# A nanobody against a Fusobacterium DUF1353 protein

The surface this nanobody covers on its target, a DUF1353 domain-containing protein from Fusobacterium, combines short strands, their connecting loops and a neighbouring helical region. It offers exposed backbone for hydrogen bonding and nonpolar side chains for packing, with charged residues among them. The binder meets it with its complementarity-determining loops (CDR1, CDR2 and CDR3) and part of its framework.

Target sequence: MPELDEFNLKYYDGKDFVLEKDYRYMVGEKLIHIPAGFKCDLASVPRVFRNIINTYGDHTKAAVIHDFLYRNGNKIGVTRKEADKVFLAVMKEQGVGFFKRQLMYRAVRTFGMFAYKED

Starting nanobody: QVQLQESGGGLVQAGSSLRLACAATGSISNLRSMGWYRQAPGKQRGMVAIIASTGSTTYADSVKGRFTISRDNAKNTVYLQMNSLKPEDTATYYCHALKLEEGKYRSTVLYYWGQGTQVTVSS

In silico complex, binder last:
């Protein structure tokens, strides 16, 4: 099981989500550590889905993790492809319906290069 | 700016123990985790052990039960006690720190690395 903590997220100032507690997730031997206090705007998902993404739902956990990996993954050796696979895996685990998760996954595979930070 | 200085590496026989230390200096007020990664020739750098500012620890499966990470808050130093060393533990061990820079509306995560210390375990 790659997940090591419970996921604790709260709205901040009506625009961003903030993690209330540390959240740790393993990708192979790479630790993704999202520290408490991390603020995210979910910009790693294409704009066409932002109306869905900005509403709390079954996709939210996956979107937050994906946003973290797009901003920070390169620094810890997590590639864009790996981050996108994590996105799909977490959506599946959270019960996101097949068509919704496949559509969102293919969107980030197609357009995510514009959001993924290489540096 | 954070500077990380490792110490305690060396050449030991299998079954031996070593203790690594990593001292953090500079702008260390917002460090959220410290710990150790390692890289052997031909392999990717991988997590060994991490200790968060809360005290929570995470270990790679390959080192669980043999390695222990601890932190001395007064000295801003983390230690890695490595027991029952095996030849497969041979690697360069890098100290790692994660800093959270809080902005009014967004936060930024910064990663810091030490220069590395060699651990070689002979059979």

Residues are numbered sequentially along each chain, without an antibody numbering scheme. Nothing here is measured; all structures and outcomes are computed predictions. Each trial makes one substitution in the parent, meaning the best design so far.

## CDR3 across the strands and helical region

Trial 1 is Y111D. With this substitution present, the binder's hold on the target is predicted to loosen. In the parent, Tyr111 of CDR3 lies against the target's helical residues Asn72, Lys75 and Ile76, whereas the variant cannot be placed with confidence. Aspartate is short and charged, so it probably cannot replace the broad packing surface of an aromatic ring.

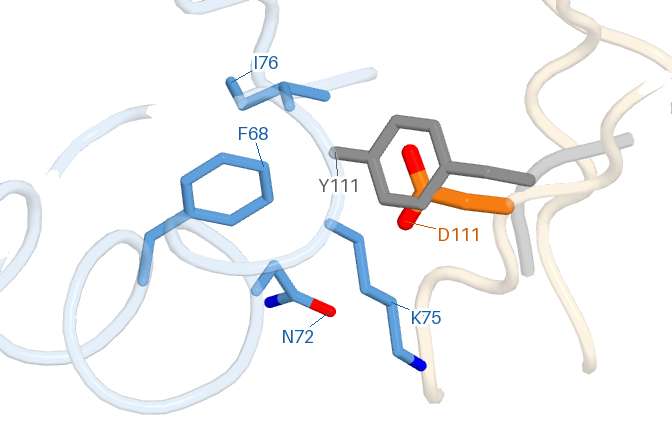
Y111D beside target Phe68, Asn72, Lys75 and Ile76, with the old side chain in gray, the new one in orange and target residues in blue. Dashes in these pictures mark polar contacts in a single prediction; the discussion ignores those that don't recur across predictions.

Following L100K in trial 2, the nanobody is expected to bind more weakly. Its Leu100 normally covers target Pro35 and Gly37, and no reliable arrangement emerges with lysine. A likely reason is that lysine brings a charge to a patch better suited to a nonpolar side chain.

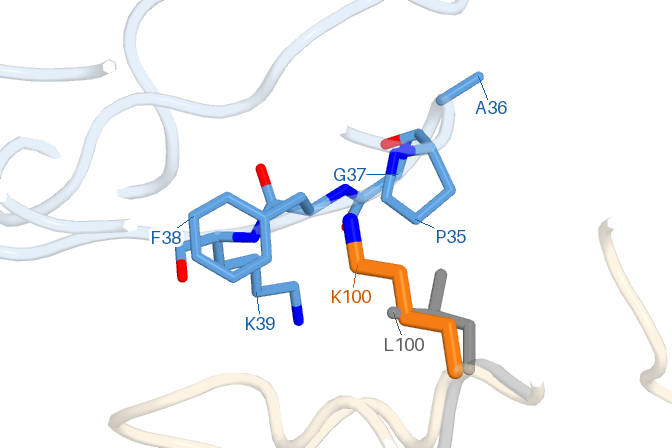
L100K overlaid on the parent's pose, with target residues Pro35 through Lys39.

Due to S107L in trial 3, the modelled interaction is undermined. The binder's Ser107 hydrogen-bonds to the backbone of target Lys39, while its own backbone bonds to target Arg71. The leucine variant's position is uncertain, but the missing hydroxyl and the extra bulk so near a strand are both plausible causes.

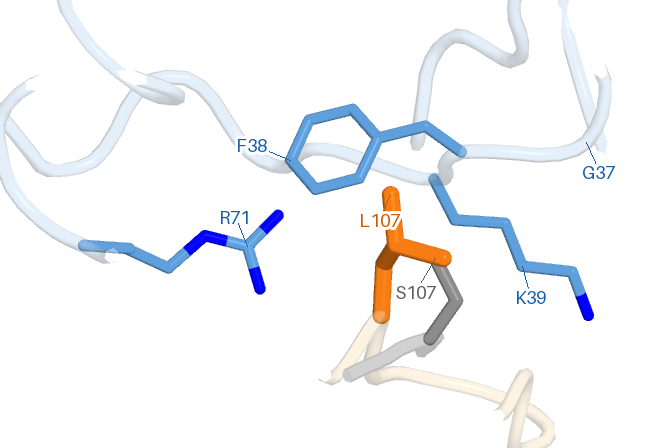
S107L overlaid on the parent's pose, near target Gly37, Phe38, Lys39 and Arg71.

In trial 4, the complex between the target and the Y105F variant is predicted to be about as tight as the parent's. Binder Tyr105 only grazes target Asp16 and Lys39, and phenylalanine still grazes Lys39. Elsewhere, binder Ser107 gains packing against target Phe38 and Lys39, while binder Arg106 loses its packing against target Asp41. The tyrosine hydroxyl seems dispensable, and the starting design remains the parent.

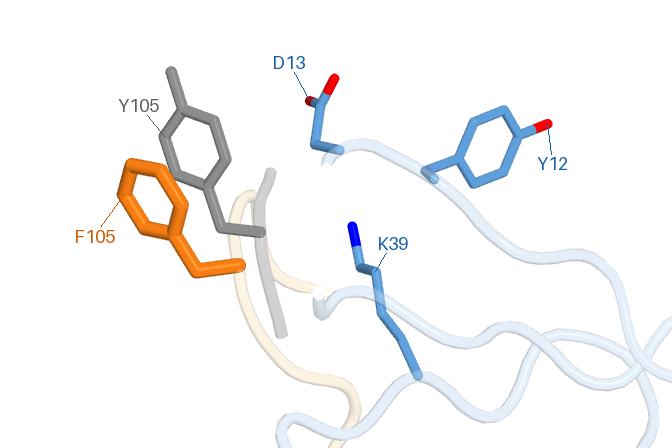
Y105F with target Tyr12, Asp13 and Lys39.

## Along CDR3 to its base

Trial 5 puts L110D in the binder: by prediction, a far better binder than the parent. Neither leucine nor aspartate at this CDR3 position keeps a steady contact with the target. Nearby, binder Leu100 gains packing against target Phe38, and binder Ser107 against target Phe38 and Lys39. The binder also gives up hydrogen bonds from its Ser56 to target Arg24 and from its Gly103 backbone to target Lys39, along with the packing of its Arg106 against target Asp41.

These contacts do not explain so large a gain, especially as Y105F produces some of the same shifts without benefit. Aspartate may favor a loop shape that fits the target better, though that is conjecture. L110D is carried forward.

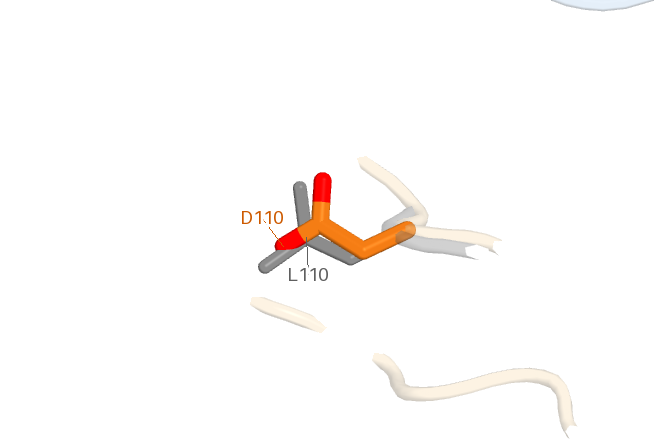
L110D, with no target residue close enough to be drawn.

Trial 6 applies Y111D to the new parent. Provided it is present, the computed hold on the target loosens greatly. Binder Tyr111 still rests on target Asn72, Lys75 and Ile76 in the parent, and replacing it again leaves the complex poorly defined. A side chain that helps at one position can be costly at the very next.

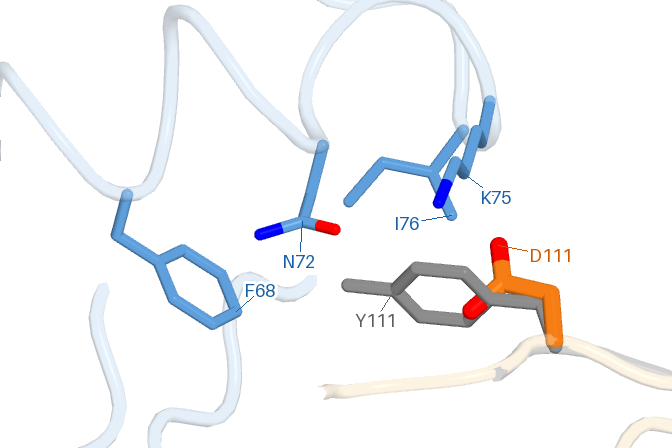
Y111D superimposed on the parent's pose, beside target Phe68, Asn72, Lys75 and Ile76.

Following S107P in trial 7, predicted binding is much weaker. Binder Ser107 now nestles against target Phe38 and Lys39, hydrogen-bonds to the target backbone at Gly37 and Lys39, and pairs backbone to backbone with that lysine. The proline variant has no dependable placement. Proline lacks both a hydroxyl and a backbone NH, so it probably cannot sustain this close pairing, which leucine may also have disturbed.

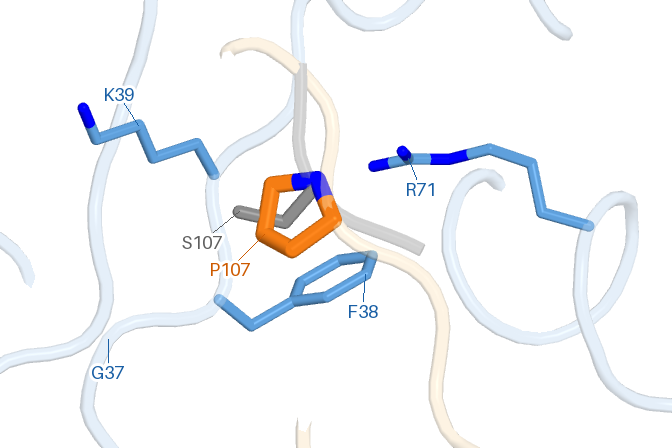
S107P with target Gly37, Phe38, Lys39 and Arg71.

Due to V109H in trial 8, the computed interaction is severely undermined. The parent's Val109 sits among target Pro35, Phe38, Phe68 and Asn72, a largely nonpolar niche where loop, strand and helix meet. With histidine, no convincing bound structure appears. Its larger, polar ring is presumably a poor match for that space.

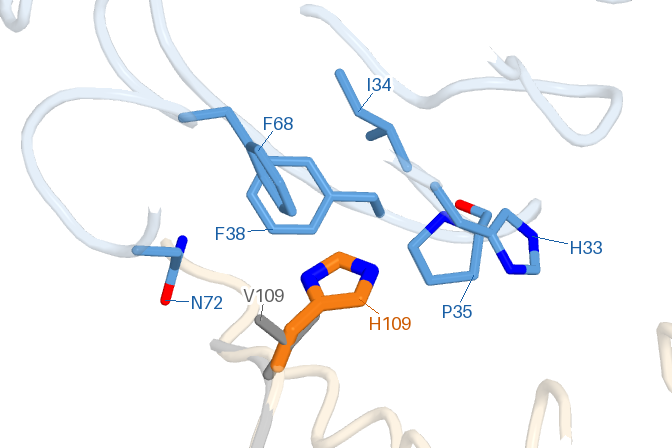
V109H overlaid on the parent's pose, among target residues including Pro35, Phe38, Phe68 and Asn72.

In trial 9, the V109Y variant is modelled to form a far looser complex than the parent. Where valine fits that same niche, tyrosine leaves the binder's placement unresolved. An aromatic ring might seem a natural partner for the target's phenylalanines, but this result and the histidine result together suggest too little room for one.

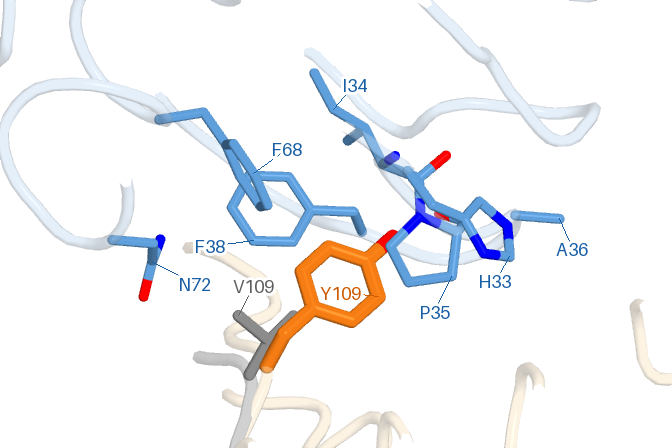
V109Y superimposed on the parent's pose, with target residues including His33, Pro35, Phe38 and Phe68.

Trial 10 places H96R in the binder: the prediction is a far poorer binder than the parent. Binder His96, at the base of CDR3, only brushes target Ile76, yet the arginine variant cannot be positioned reliably. So light a contact does not account for the loss. The long, charged side chain may disturb the support of the loop itself.

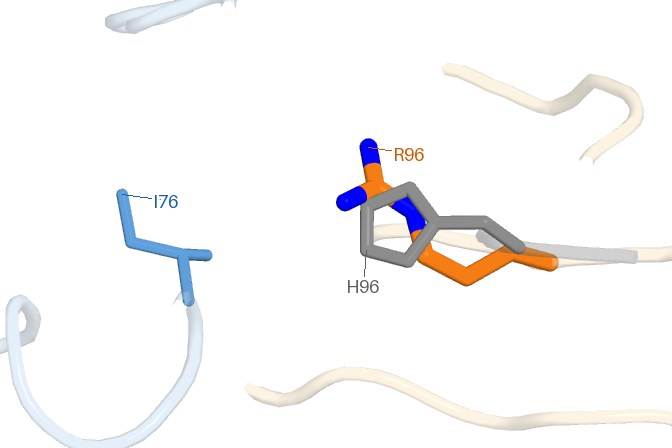
H96R beside target Ile76.

## CDR2 and the target strands

Trial 11 is A52L. Provided leucine is present, the binder's hold is expected to tighten. Ala52 in CDR2 scarcely reaches target Asp22 and His33, whereas leucine packs against both and against target Arg24. Even charged and polar residues have carbon surfaces to pack against, and the longer side chain appears to fill space that alanine leaves empty. A52L joins L110D in the parent.

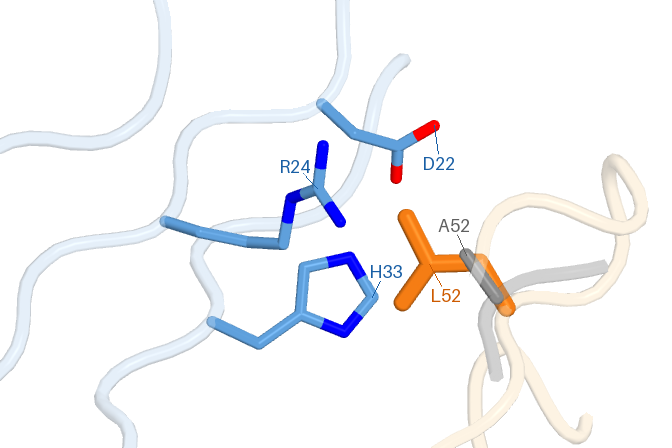
A52L with target Asp22, Arg24 and His33.

## The CDR3 face and the rim of the interface

Following Y111D in trial 12, this parent too is predicted to bind much more weakly. This time the variant can be examined: aspartate only skims target Lys75 and Ile76, where tyrosine packs against both and Asn72. Binder Leu100 gains contact with target Gly37, but binder Ser33 loses its hydrogen bond to target His33. The picture supports the idea that the ring's packing is what aspartate fails to supply.

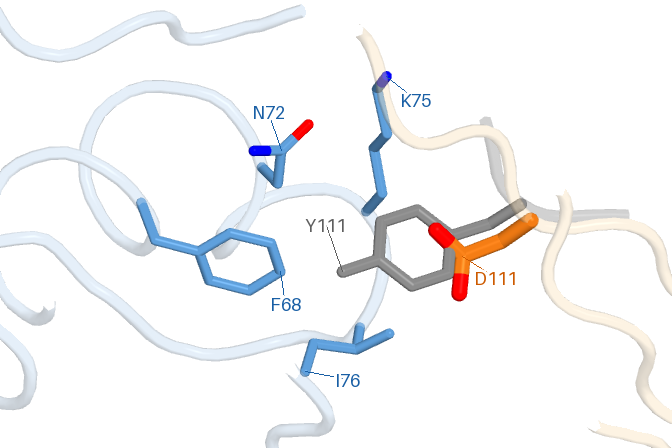
Y111D with target Phe68, Asn72, Lys75 and Ile76.

With L98Q in trial 13, the modelled strength of the interaction is essentially undisturbed. Leu98 of CDR3 lies against target His33 and Pro35. Glutamine keeps that packing and adds hydrogen bonds to the histidine's side chain and backbone, but the bonds from binder Arg32 to the target's Ala36 backbone and from binder Ser33 to target His33 disappear. The gains and losses plausibly cancel, and leucine stays.

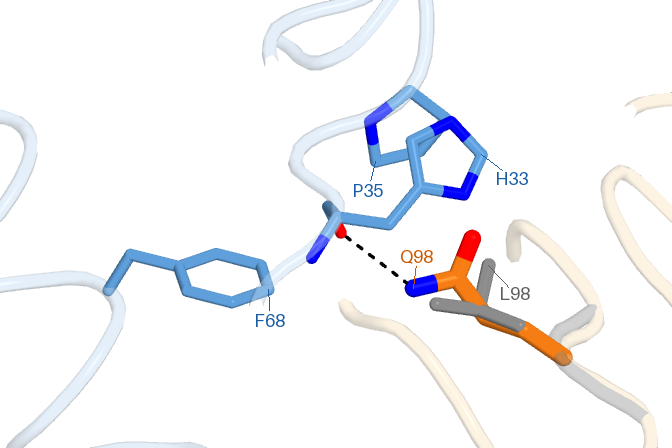
L98Q beside target His33, Pro35 and Phe68.

In trial 14, the complex with the Y105R variant is computed to be about as tight as the parent's. Binder Tyr105 has no lasting target contact in this parent, while arginine forms a salt bridge with target Asp16 and a backbone hydrogen bond to target Tyr12. Exposed polar contacts compete with water, which may be why they bring no clear benefit. The substitution is not kept.

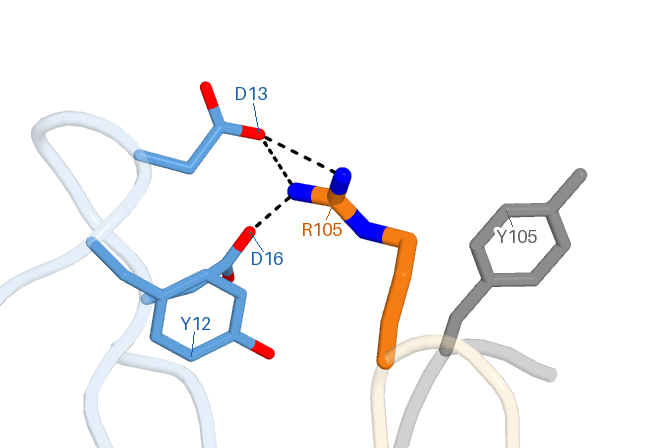
Y105R with target Tyr12, Asp13 and Asp16.

Trial 15 puts L100A in the binder: a poorer binder than the parent, according to the prediction. Leucine covers target Pro35 and Phe38, but alanine makes no steady contact. Binder Leu98 also loses its packing against Pro35, and target Leu31 loses a hydrogen bond from binder Tyr37 and packing from binder Thr58.

New contacts appear, as binder Arg32, Ser56 and Tyr105 engage target Asp22, Arg24 and Tyr12 respectively, but they apparently do not compensate. Taken with L100K, this suggests that the position needs both reach and nonpolar character.

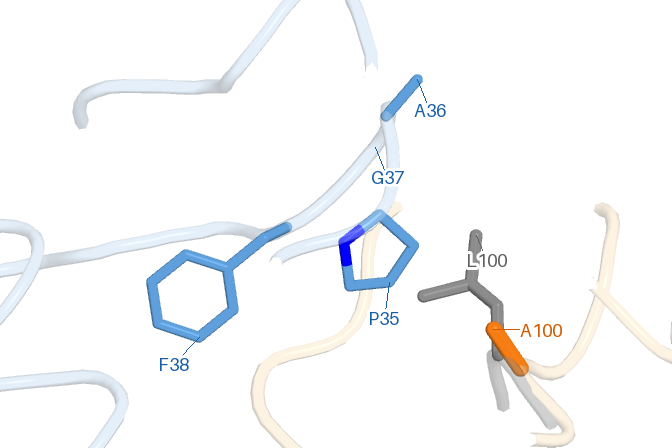
L100A beside target Pro35, Ala36, Gly37 and Phe38.

Trial 16 is T54S. With serine present, the binder's predicted hold stays about the same. Either residue at this CDR2 position makes only glancing contact with target Asp22, so threonine's extra methyl group seems to matter little. The parent keeps threonine.

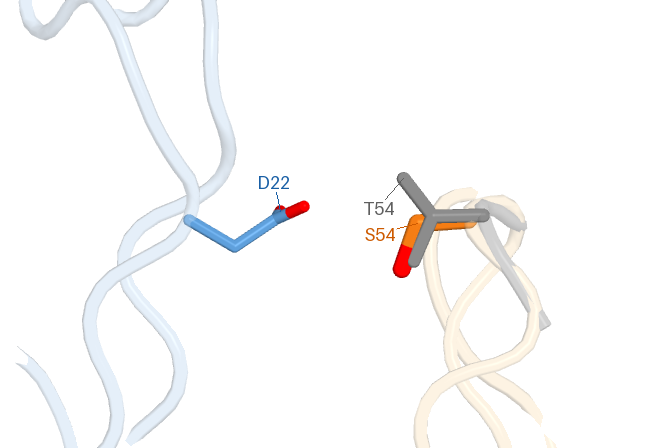
T54S beside target Asp22.

Following T108E in trial 17, the nanobody is expected to bind about as strongly as before. Binder Thr108 brushes target Phe38, and glutamate brushes both Phe38 and Asn72. This side chain probably has access to solvent, which would let it take a charge despite lying between two sensitive positions. The parent is unchanged.

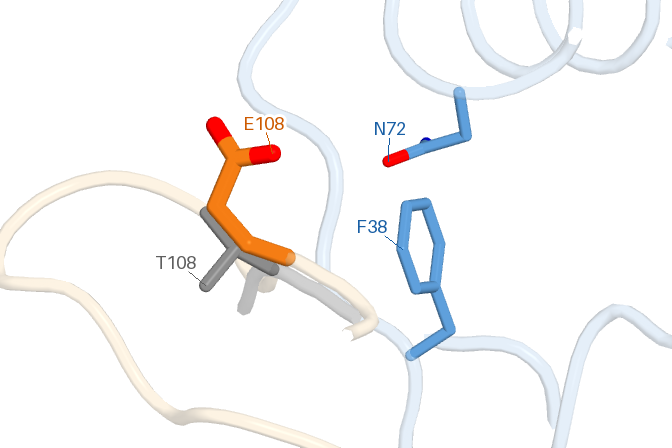
T108E with target Phe38 and Asn72.

Due to V109K in trial 18, the predicted interaction is greatly undermined. Binder Val109 fits among target Pro35, Phe38, Phe68 and Asn72, with its backbone hydrogen-bonded to target Lys75. The lysine variant yields no trustworthy bound arrangement. Like histidine and tyrosine, lysine is probably too large here, and burying its charge would add a further cost.

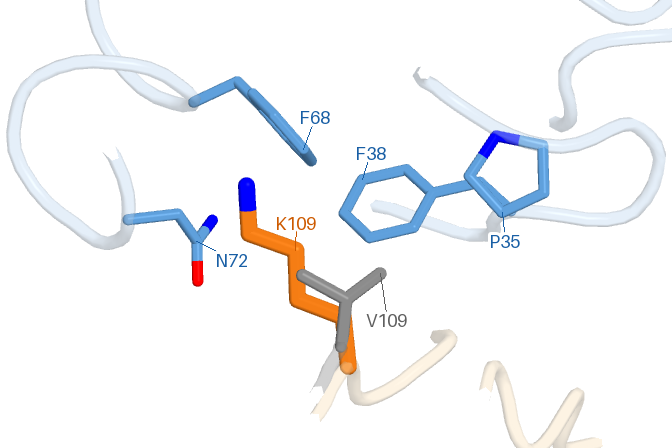
V109K overlaid on the parent's pose, among target Pro35, Phe38, Phe68 and Asn72.

## The interface as a whole

The best design overall is A52L/L110D. It is predicted to bind far better than the starting nanobody, although confidence in its modelled interface is only moderate.

Final nanobody: QVQLQESGGGLVQAGSSLRLACAATGSISNLRSMGWYRQAPGKQRGMVAIILSTGSTTYADSVKGRFTISRDNAKNTVYLQMNSLKPEDTATYYCHALKLEEGKYRSTVDYYWGQGTQVTVSS

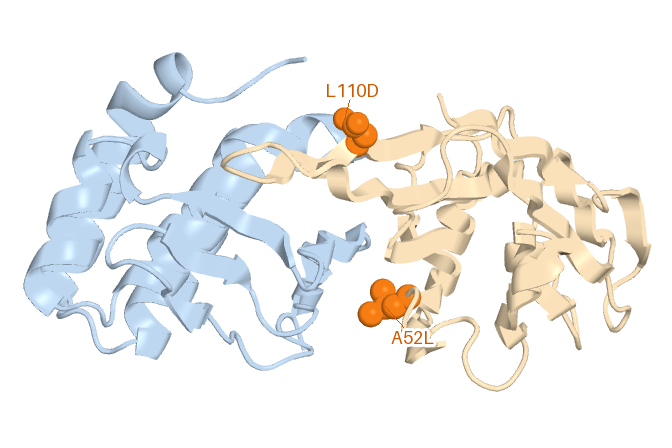
The whole final complex, with the target in pale blue, the binder in pale orange and the A52L/L110D side chains as orange spheres.

The predictions favor a binder whose CDR3 fits closely from the target's Pro35 and Phe38 across to its helical region. That calls for a nonpolar side chain with leucine's reach at binder position 100, a compact hydrophobic one such as valine at 109, and tyrosine's broad ring at 111, against target Asn72, Lys75 and Ile76. At binder position 107, they favor a small serine able to pair with the backbone of target Lys39.

Around that core, they favor leucine at binder position 52, reaching target Asp22, Arg24 and His33, and aspartate over leucine at 110, for reasons the contacts leave open. Binder positions 54, 98, 105 and 108 tolerate the substitutions tried, but added hydrogen bonds or a salt bridge bring no clear predicted gain. The changes to avoid in the binder are larger or charged residues at 109, leucine or proline at 107, lysine or alanine at 100, aspartate at 111 and arginine at 96.